Interviewer: The target is a phage tail assembly protein from Candidatus Hamiltonella defensa, possibly just one domain of it.

Its sequence is MKSIALSKPIKVHNETISVLDIQEPTFDQVEKFGIPFSYSERGDMRLDTRSALAYLPELAGIPRSSAQQLALHDVFVASMTLVGFF

The starting binder, a 68-residue miniprotein, is GKLIAEFPVEKASDEEIALLVDAAKEVIKEFGFSGVEFVLPKMKVIYYVPPGPSGDPDDFDLEIIDLN

Modelled complex:
């Protein structure tokens, strides 16, 4: 589990949160959502943040509508946190 | 190698770009990329740390490309 500090708070149900706790993906979740990044032949990493965002409701225990509120910065940081589990 | 991060948001504001660049600096420190490209449908932001004795994430080149 890794916690990230949000640059912009998001609303979860009737609460506002400024910290997102991201759990490691399970085998079943990786099978369902896939690997959110790939490498080119040159060794460049390509990260699809849309794929990473698909994980977040399950890994952070938040509704999809709450995940959609995330600032662009926070989407990037959360996505890289997910990459770090692989 | 570099990191190419793709986002579904069409464009980023100057404030959003500044925050993304700050995050890119930390990502480079942690993962060792030579640079980070943020690719949006209507723009690309290229953060690059030149090789050499500085190697300082704060000594960087930034290019913003409008893809309209």
């Amino acid at each position: 589990m890794k916690s990230i500090a949000l640059s912009k708070p998001i609303k979860v149900h009737n609460e506002t949160i400024s910290v997102l706790d991201i759990q490691e993906p399970t085998f079943d979740q990786v099978e369902k959502f896939g690997i959110p990044f790939s490498y080119s032949e040159r060794g460049d990493m390509r990260l699809d943040t849309r794929s990473a965002l698909a994980y977040l409701p399950e890994l952070a225990g938040i509704p999809r509508s709450s995940a959609q509120q995330l600032a662009l910065h926070d989407v990037f940081v959360a996505s890289m946190t997910l990459v770090g589990f692989f | 190698g570099k990191l190419i991060a793709e986002f579904p948001v069409e464009k980023a504001s100057d404030e959003e770009i500044a925050l993304l660049v700050d995050a890119a600096k930390e990502v480079i420190k942690e993962f060792g990329f030579s640079g980070v490209e943020f690719v949006l449908p209507k723009m690309k932001v290229i953060y690059y740390v030149p090789p050499g004795p500085s190697g300082d994430p704060d000594d960087f080149d930034l290019e913003i490309i409008d893809l309209n």

Where do they meet?

Designer: Mainly along the target's strand from Gly43 to Leu47, at nearby Thr49, and on a helical surface from Leu72 to Gly84. None of these binders has been made or tested, so every structure and binding effect is a prediction.

Interviewer: Which direction does binding move with the first mutation, F38L?

Designer: Downward, in the prediction. Position 38, on the binder's second strand, meets the target's Phe76 with either side chain, but binder Ala5 loses its contact with that ring. Leucine may fill the space less well among these particular neighbours.

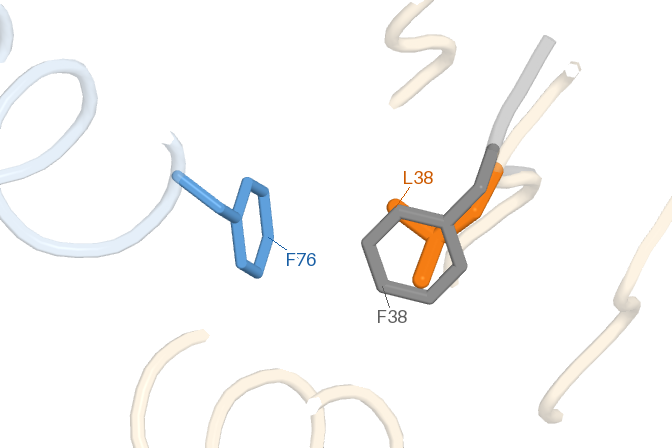
F38L beside target Phe76, with the old side chain gray, the new one orange and the target blue. In every panel, a dashed line is a polar contact in that particular model; the text counts only contacts that most of the models share.

Interviewer: Is G1S better, worse or the same as the best design so far?

Designer: Better, as modelled, so it stays. Glycine and serine both only graze the target's Gly43 and Asp44, so contacts don't explain the gain.

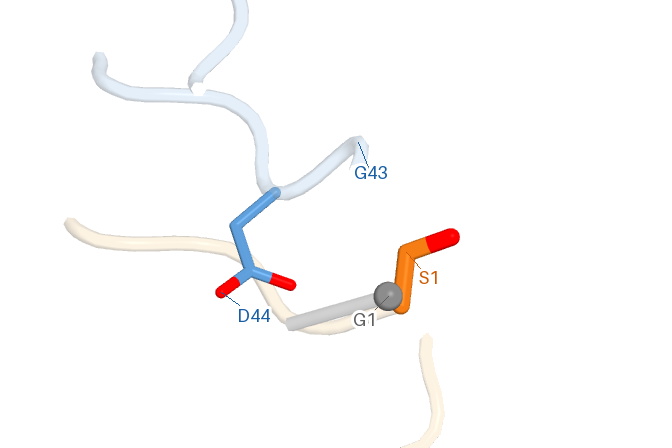
G1S with target Gly43 and Asp44.

Interviewer: My colleague thinks V36I/F38L/D58N binds more poorly. Is that true?

Designer: Yes, it is predicted to be far worse. Ile36, on the second strand, leans on the target's Phe76, which valine only brushed, and Leu38 keeps that contact. Loop position 58 has no lasting target contact either way. Binder Glu6 loses its backbone hydrogen bond to target Leu47, but no single mutation can be blamed.

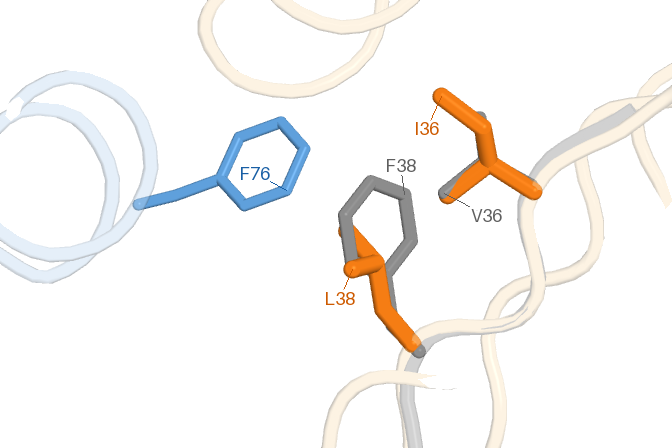
F38L and V36I with target Phe76.

Interviewer: Any binding penalty from K2R/L3E/E6W?

Designer: Yes, a large predicted one, and the pose shifts. All three lie on the binder's first strand, which pairs with the target's. Leu3 nestled against the target's Met45, Phe76 and Met80; glutamate leaves that patch. Arg2 loses the lysine's backbone bonds, and Trp6 bonds to target Met45 and Leu47 instead of Leu47 and Thr49. Charge may be unwelcome on that oily patch, though this round doesn't isolate it.

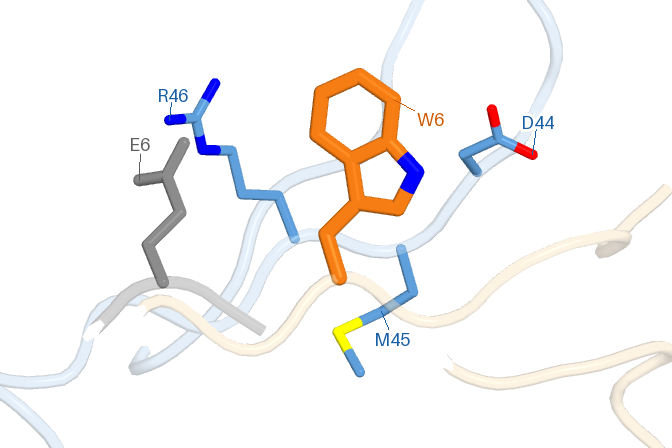
E6W with target Asp44, Met45 and Arg46, the old binder laid onto the new pose.

Interviewer: Which way does binding go with P8D/V36I/F38L?

Designer: Down, by the computation. The binder's loop residue Pro8 skimmed the target's Thr49 and Arg50, while aspartate makes no stable contact. Ile36 and Leu38 both meet target Phe76. Binder Glu16 gains hydrogen bonds to the backbone of target Leu72 and His73, but Glu6 loses its backbone pairing with Leu47 and Thr49.

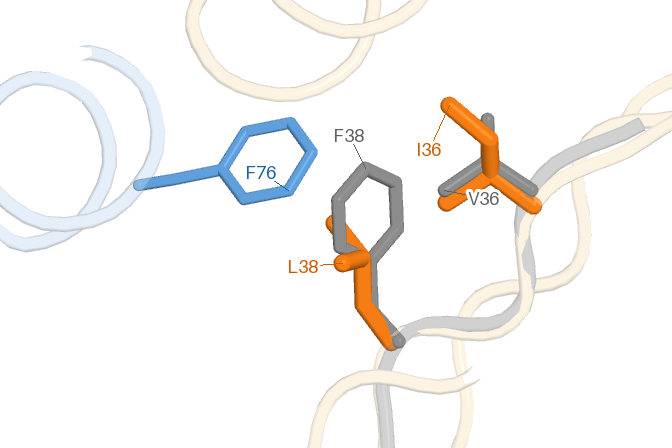
F38L and V36I next to target Phe76.

Interviewer: Is K2A better, worse or the same?

Designer: About the same in the model, so Lys2 remains. Alanine gives up lying against the target's Asp44 and removes a positive charge near its Arg42. The hydrogen bonds to target Asp44 and Met45 survive because they use the binder's backbone, which probably matters more here than the lysine side chain.

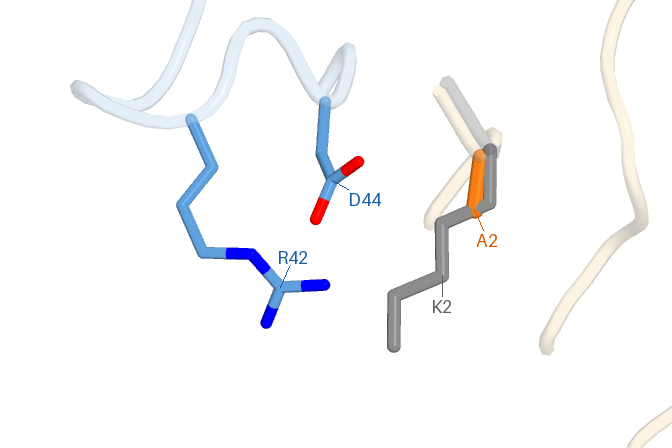
K2A with target Arg42 and Asp44.

Interviewer: My colleague expects E6V to weaken binding. What is your opinion?

Designer: No, predicted binding is comparable, and Glu6 stays. Valine keeps the backbone bonds to the target's Leu47 and Thr49 and removes a negative charge near its Asp48. It rests against target Arg46 as binder Ile4 loses that contact. The glutamate side chain appears dispensable.

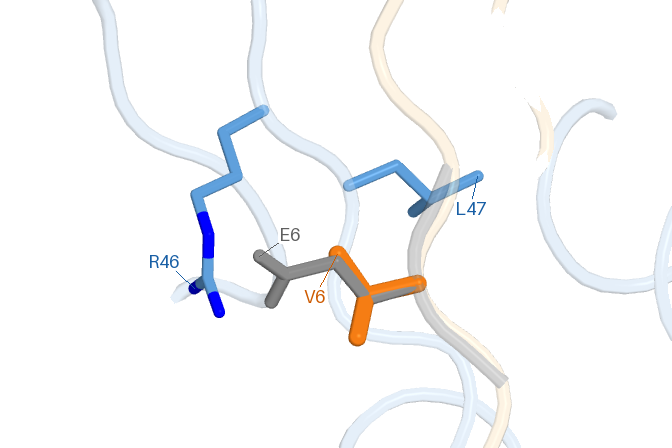
E6V with target Arg46 and Leu47.

Interviewer: Does F38M carry a penalty?

Designer: Yes, a computed penalty. Methionine still meets the target's Phe76, and the binder's Ala5, Ala23 and Val36 gain contacts with target Leu47, His73 and Phe76, respectively. Those additions don't explain the drop; perhaps a flexible chain fits this core less snugly.

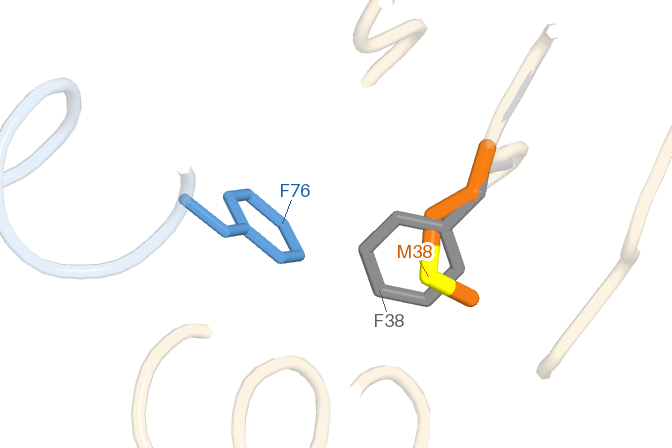
F38M with target Phe76.

Interviewer: Where does F33L take binding?

Designer: Downward, the model says. Phe33 reaches from a binder loop to the target's Met45, and the shorter leucine has no lasting hold on the target. Binder Glu6 also loses its backbone pairing. Aromatic rings sit well against methionine, so that lost contact is a plausible cause.

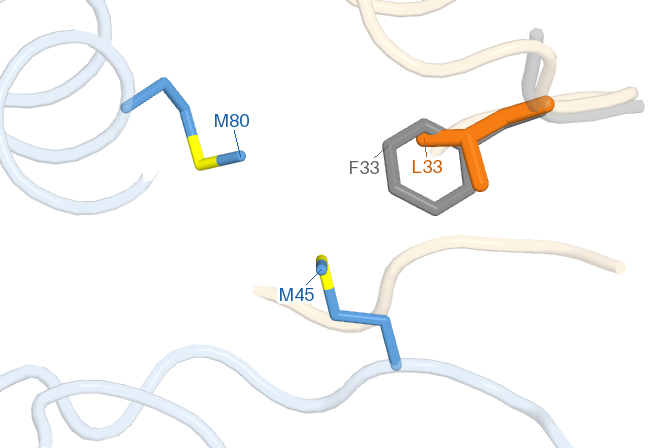
F33L with target Met45 and Met80.

Interviewer: How does P50S compare with the best design so far?

Designer: It is predicted to be better and is carried forward with Ser1. Position 50, on the binder's third strand, makes no persistent target contact with either residue. Serine restores a backbone NH that proline lacks and might help the fold, but that is conjecture.

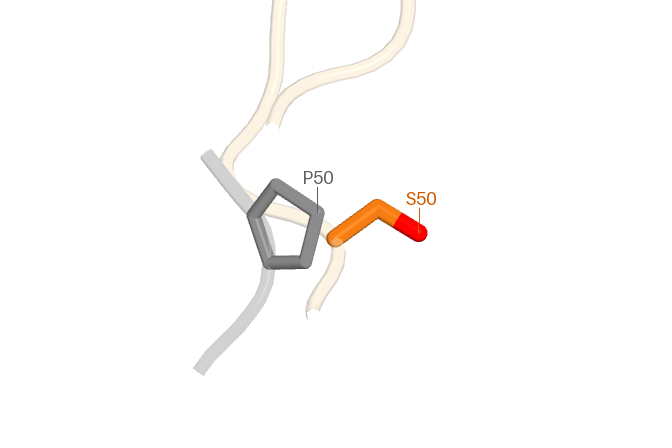
P50S, with no target residue close enough to draw.

Interviewer: Is my colleague right that K2E binds more poorly?

Designer: Yes, according to the prediction. The backbone bonds persist, but glutamate puts a negative charge beside the target's Asp44, where lysine used to lie. Binder Phe7 also loses touch with target Val75. Since alanine was tolerated, repulsion is a likelier cause than the missing lysine.

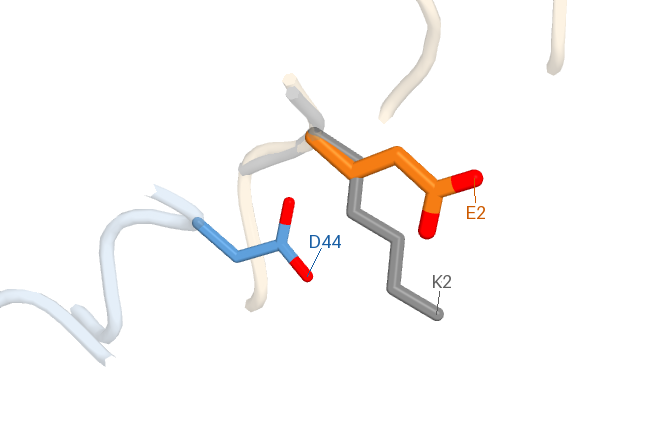
K2E with target Asp44.

Interviewer: Any penalty from I17V?

Designer: None predicted, and no bonus either, so Ile17 stays. Neither residue at this position in the binder's first helix holds a target contact, and trimming a methyl group seems to matter little.

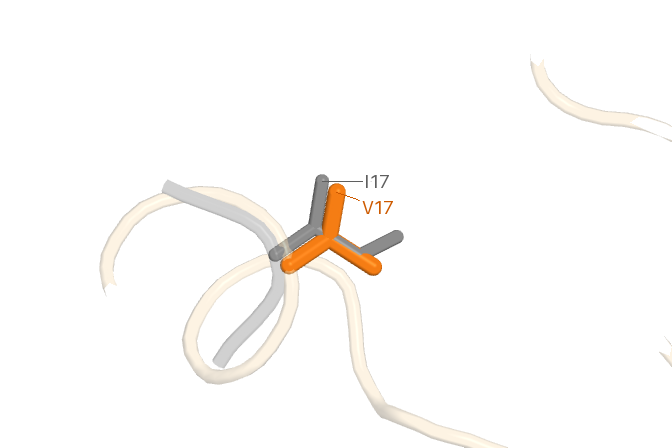
I17V, with no target residue near enough to show.

Interviewer: Which direction does binding move with V45T?

Designer: It stays about flat in the model, and valine is retained. This third-strand binder position has no regular target contact before or after. Elsewhere, binder Glu6 loses its salt bridge to target Arg46 while Phe33 gains target Met80, among other exchanges with little net effect.

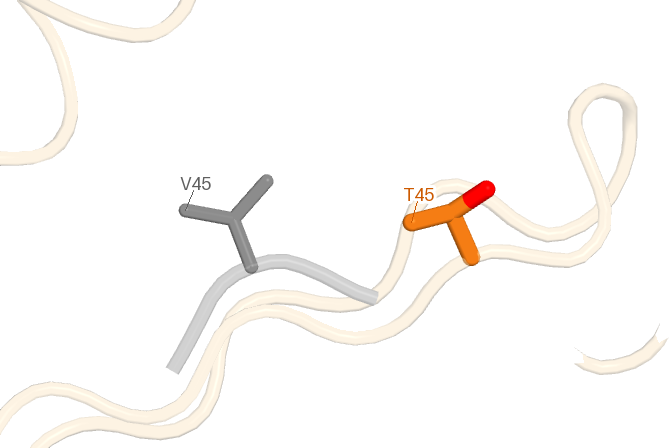
V45T, the old binder laid onto the new pose, with no target residue close enough to draw.

Interviewer: Is K2H/E6W/F7Y better, worse or the same?

Designer: Worse, as computed. His2 and Trp6 keep their backbone bonds, but His2 no longer lies against the target's Asp44, and Trp6 trades the Arg46 salt bridge for contact with target Asp48. Phe7, on the first strand, sat among the target's Thr49, Leu72, Val75 and Phe76. Tyrosine hydrogen-bonds to the backbone of Leu72 and Phe76 but loses the snug fit against Phe76. Its hydroxyl may suit this nonpolar spot poorly, though the other mutations could contribute.

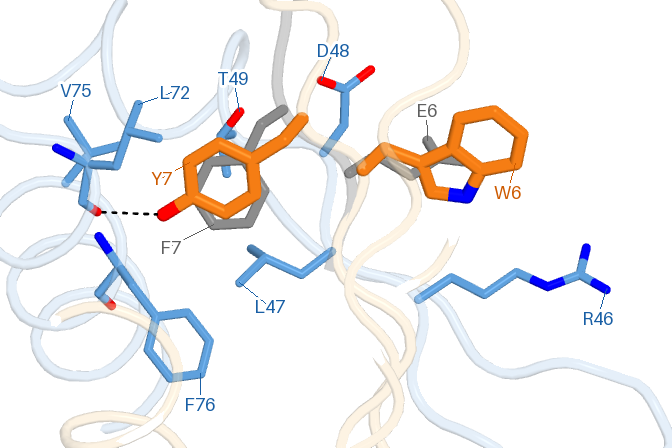
E6W and F7Y with target Arg46, Leu47, Asp48, Thr49, Leu72, Val75 and Phe76.

Interviewer: My colleague suspects E16D/V36I/F38L binds more poorly. Do you agree?

Designer: No, it is predicted to bind more strongly, and all three are kept. In the binder's first helix, Glu16 grazed the target's Leu72, while the shorter aspartate stands clear. Ile36 joins Leu38 against target Phe76. The binder's Ala5, Ala23 and Phe33 gain target Leu47, His73 and Met80, respectively, although Glu6 loses its backbone pairing. Ile36 and Leu38 appeared in losing designs earlier, with other companions and without Ser50, so context seems to matter.

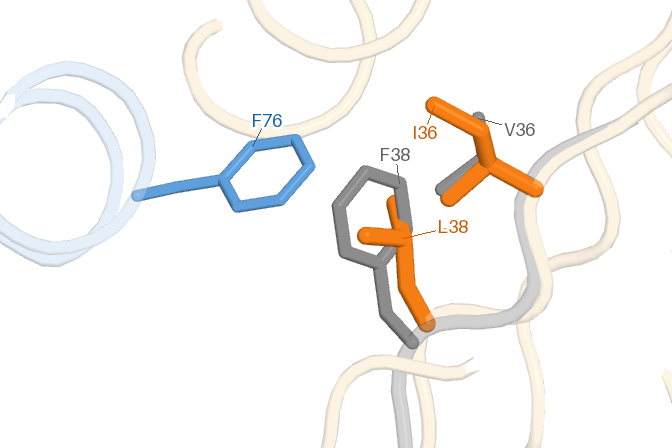
F38L and V36I against target Phe76.

Interviewer: Is there a penalty from S1Y/F7D/A24W?

Designer: Yes, a large one in the prediction. Tyr1 replaces serine's hydrogen bond to the target's Gly43 backbone with simple contact, and Trp24, in the first helix, presses on target Phe76, which alanine hardly reached. Asp7 abandons phenylalanine's hold on target Leu72 and Phe76, and binder Val9 also loses Leu72. I suspect the charge in that hydrophobic site, but the effects aren't separated.

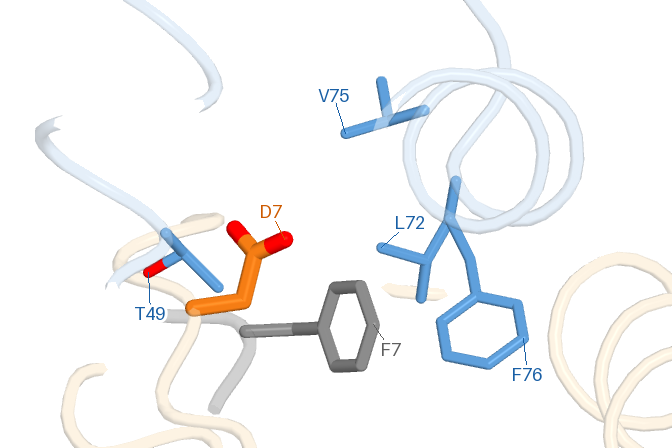
F7D with target Thr49, Leu72, Val75 and Phe76.

Interviewer: Which way does binding move with L38F?

Designer: Steeply downward, as modelled, so Leu38 stays. Phenylalanine still meets the target's Phe76, and binder Glu6 regains its backbone pairing, but Ala23 loses target His73 and Phe33 loses target Met80. This single mutation shows that the model now prefers leucine, reversing the first round. Possibly the bulkier Ile36 leaves too little room for a ring.

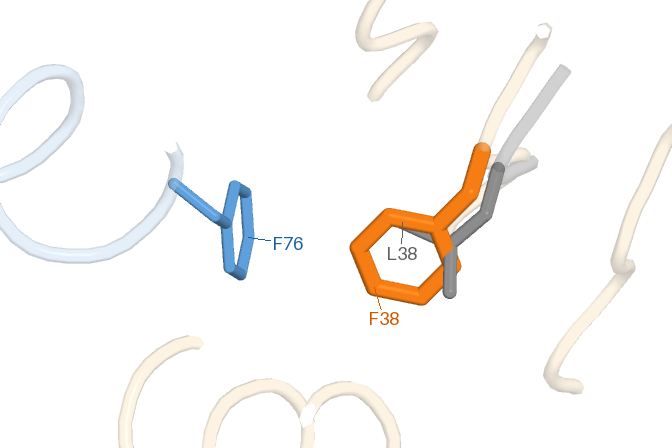
L38F with target Phe76.

Interviewer: Which design is best overall?

Designer: The one carrying G1S/E16D/V36I/F38L/P50S. Its predicted binding is far better than the start's, and the modelled interface is confident.

Its sequence is SKLIAEFPVEKASDEDIALLVDAAKEVIKEFGFSGIELVLPKMKVIYYVSPGPSGDPDDFDLEIIDLN

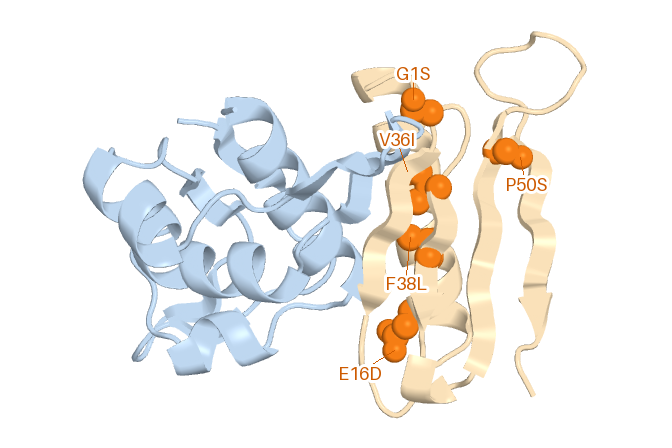
The final complex, target pale blue and binder pale orange, with side chains that differ from the start as orange spheres.

Interviewer: So what does this target want from a binder?

Designer: The predictions favor a paired strand beside a hydrophobic cluster. Binder positions 2 and 4 make backbone bonds to the target's Met45 and Leu47, and position 6 bonds to its Thr49. Alanine at 2 and valine at 6 are tolerated, but avoid a negative charge at 2, beside target Asp44.

The cluster centres on target Phe76, surrounded by the binder's Leu3, Ala5, Phe7, Leu20, Val27, Ile36 and Leu38. Keep these nonpolar: designs with acids at 3 or 7 fare far worse in the model, though always alongside other mutations. Binder Val9 covers target Leu72, Leu19 and Ala23 meet His73, and Phe31 covers Met80 and Gly84. Position 33 favors phenylalanine over leucine, reaching target Met45 and Met80.

The predictions also favor serine at binder positions 1 and 50. Choose 38 together with its surroundings: phenylalanine does better beside the original Val36, and leucine in the design with Ile36, Asp16 and Ser50.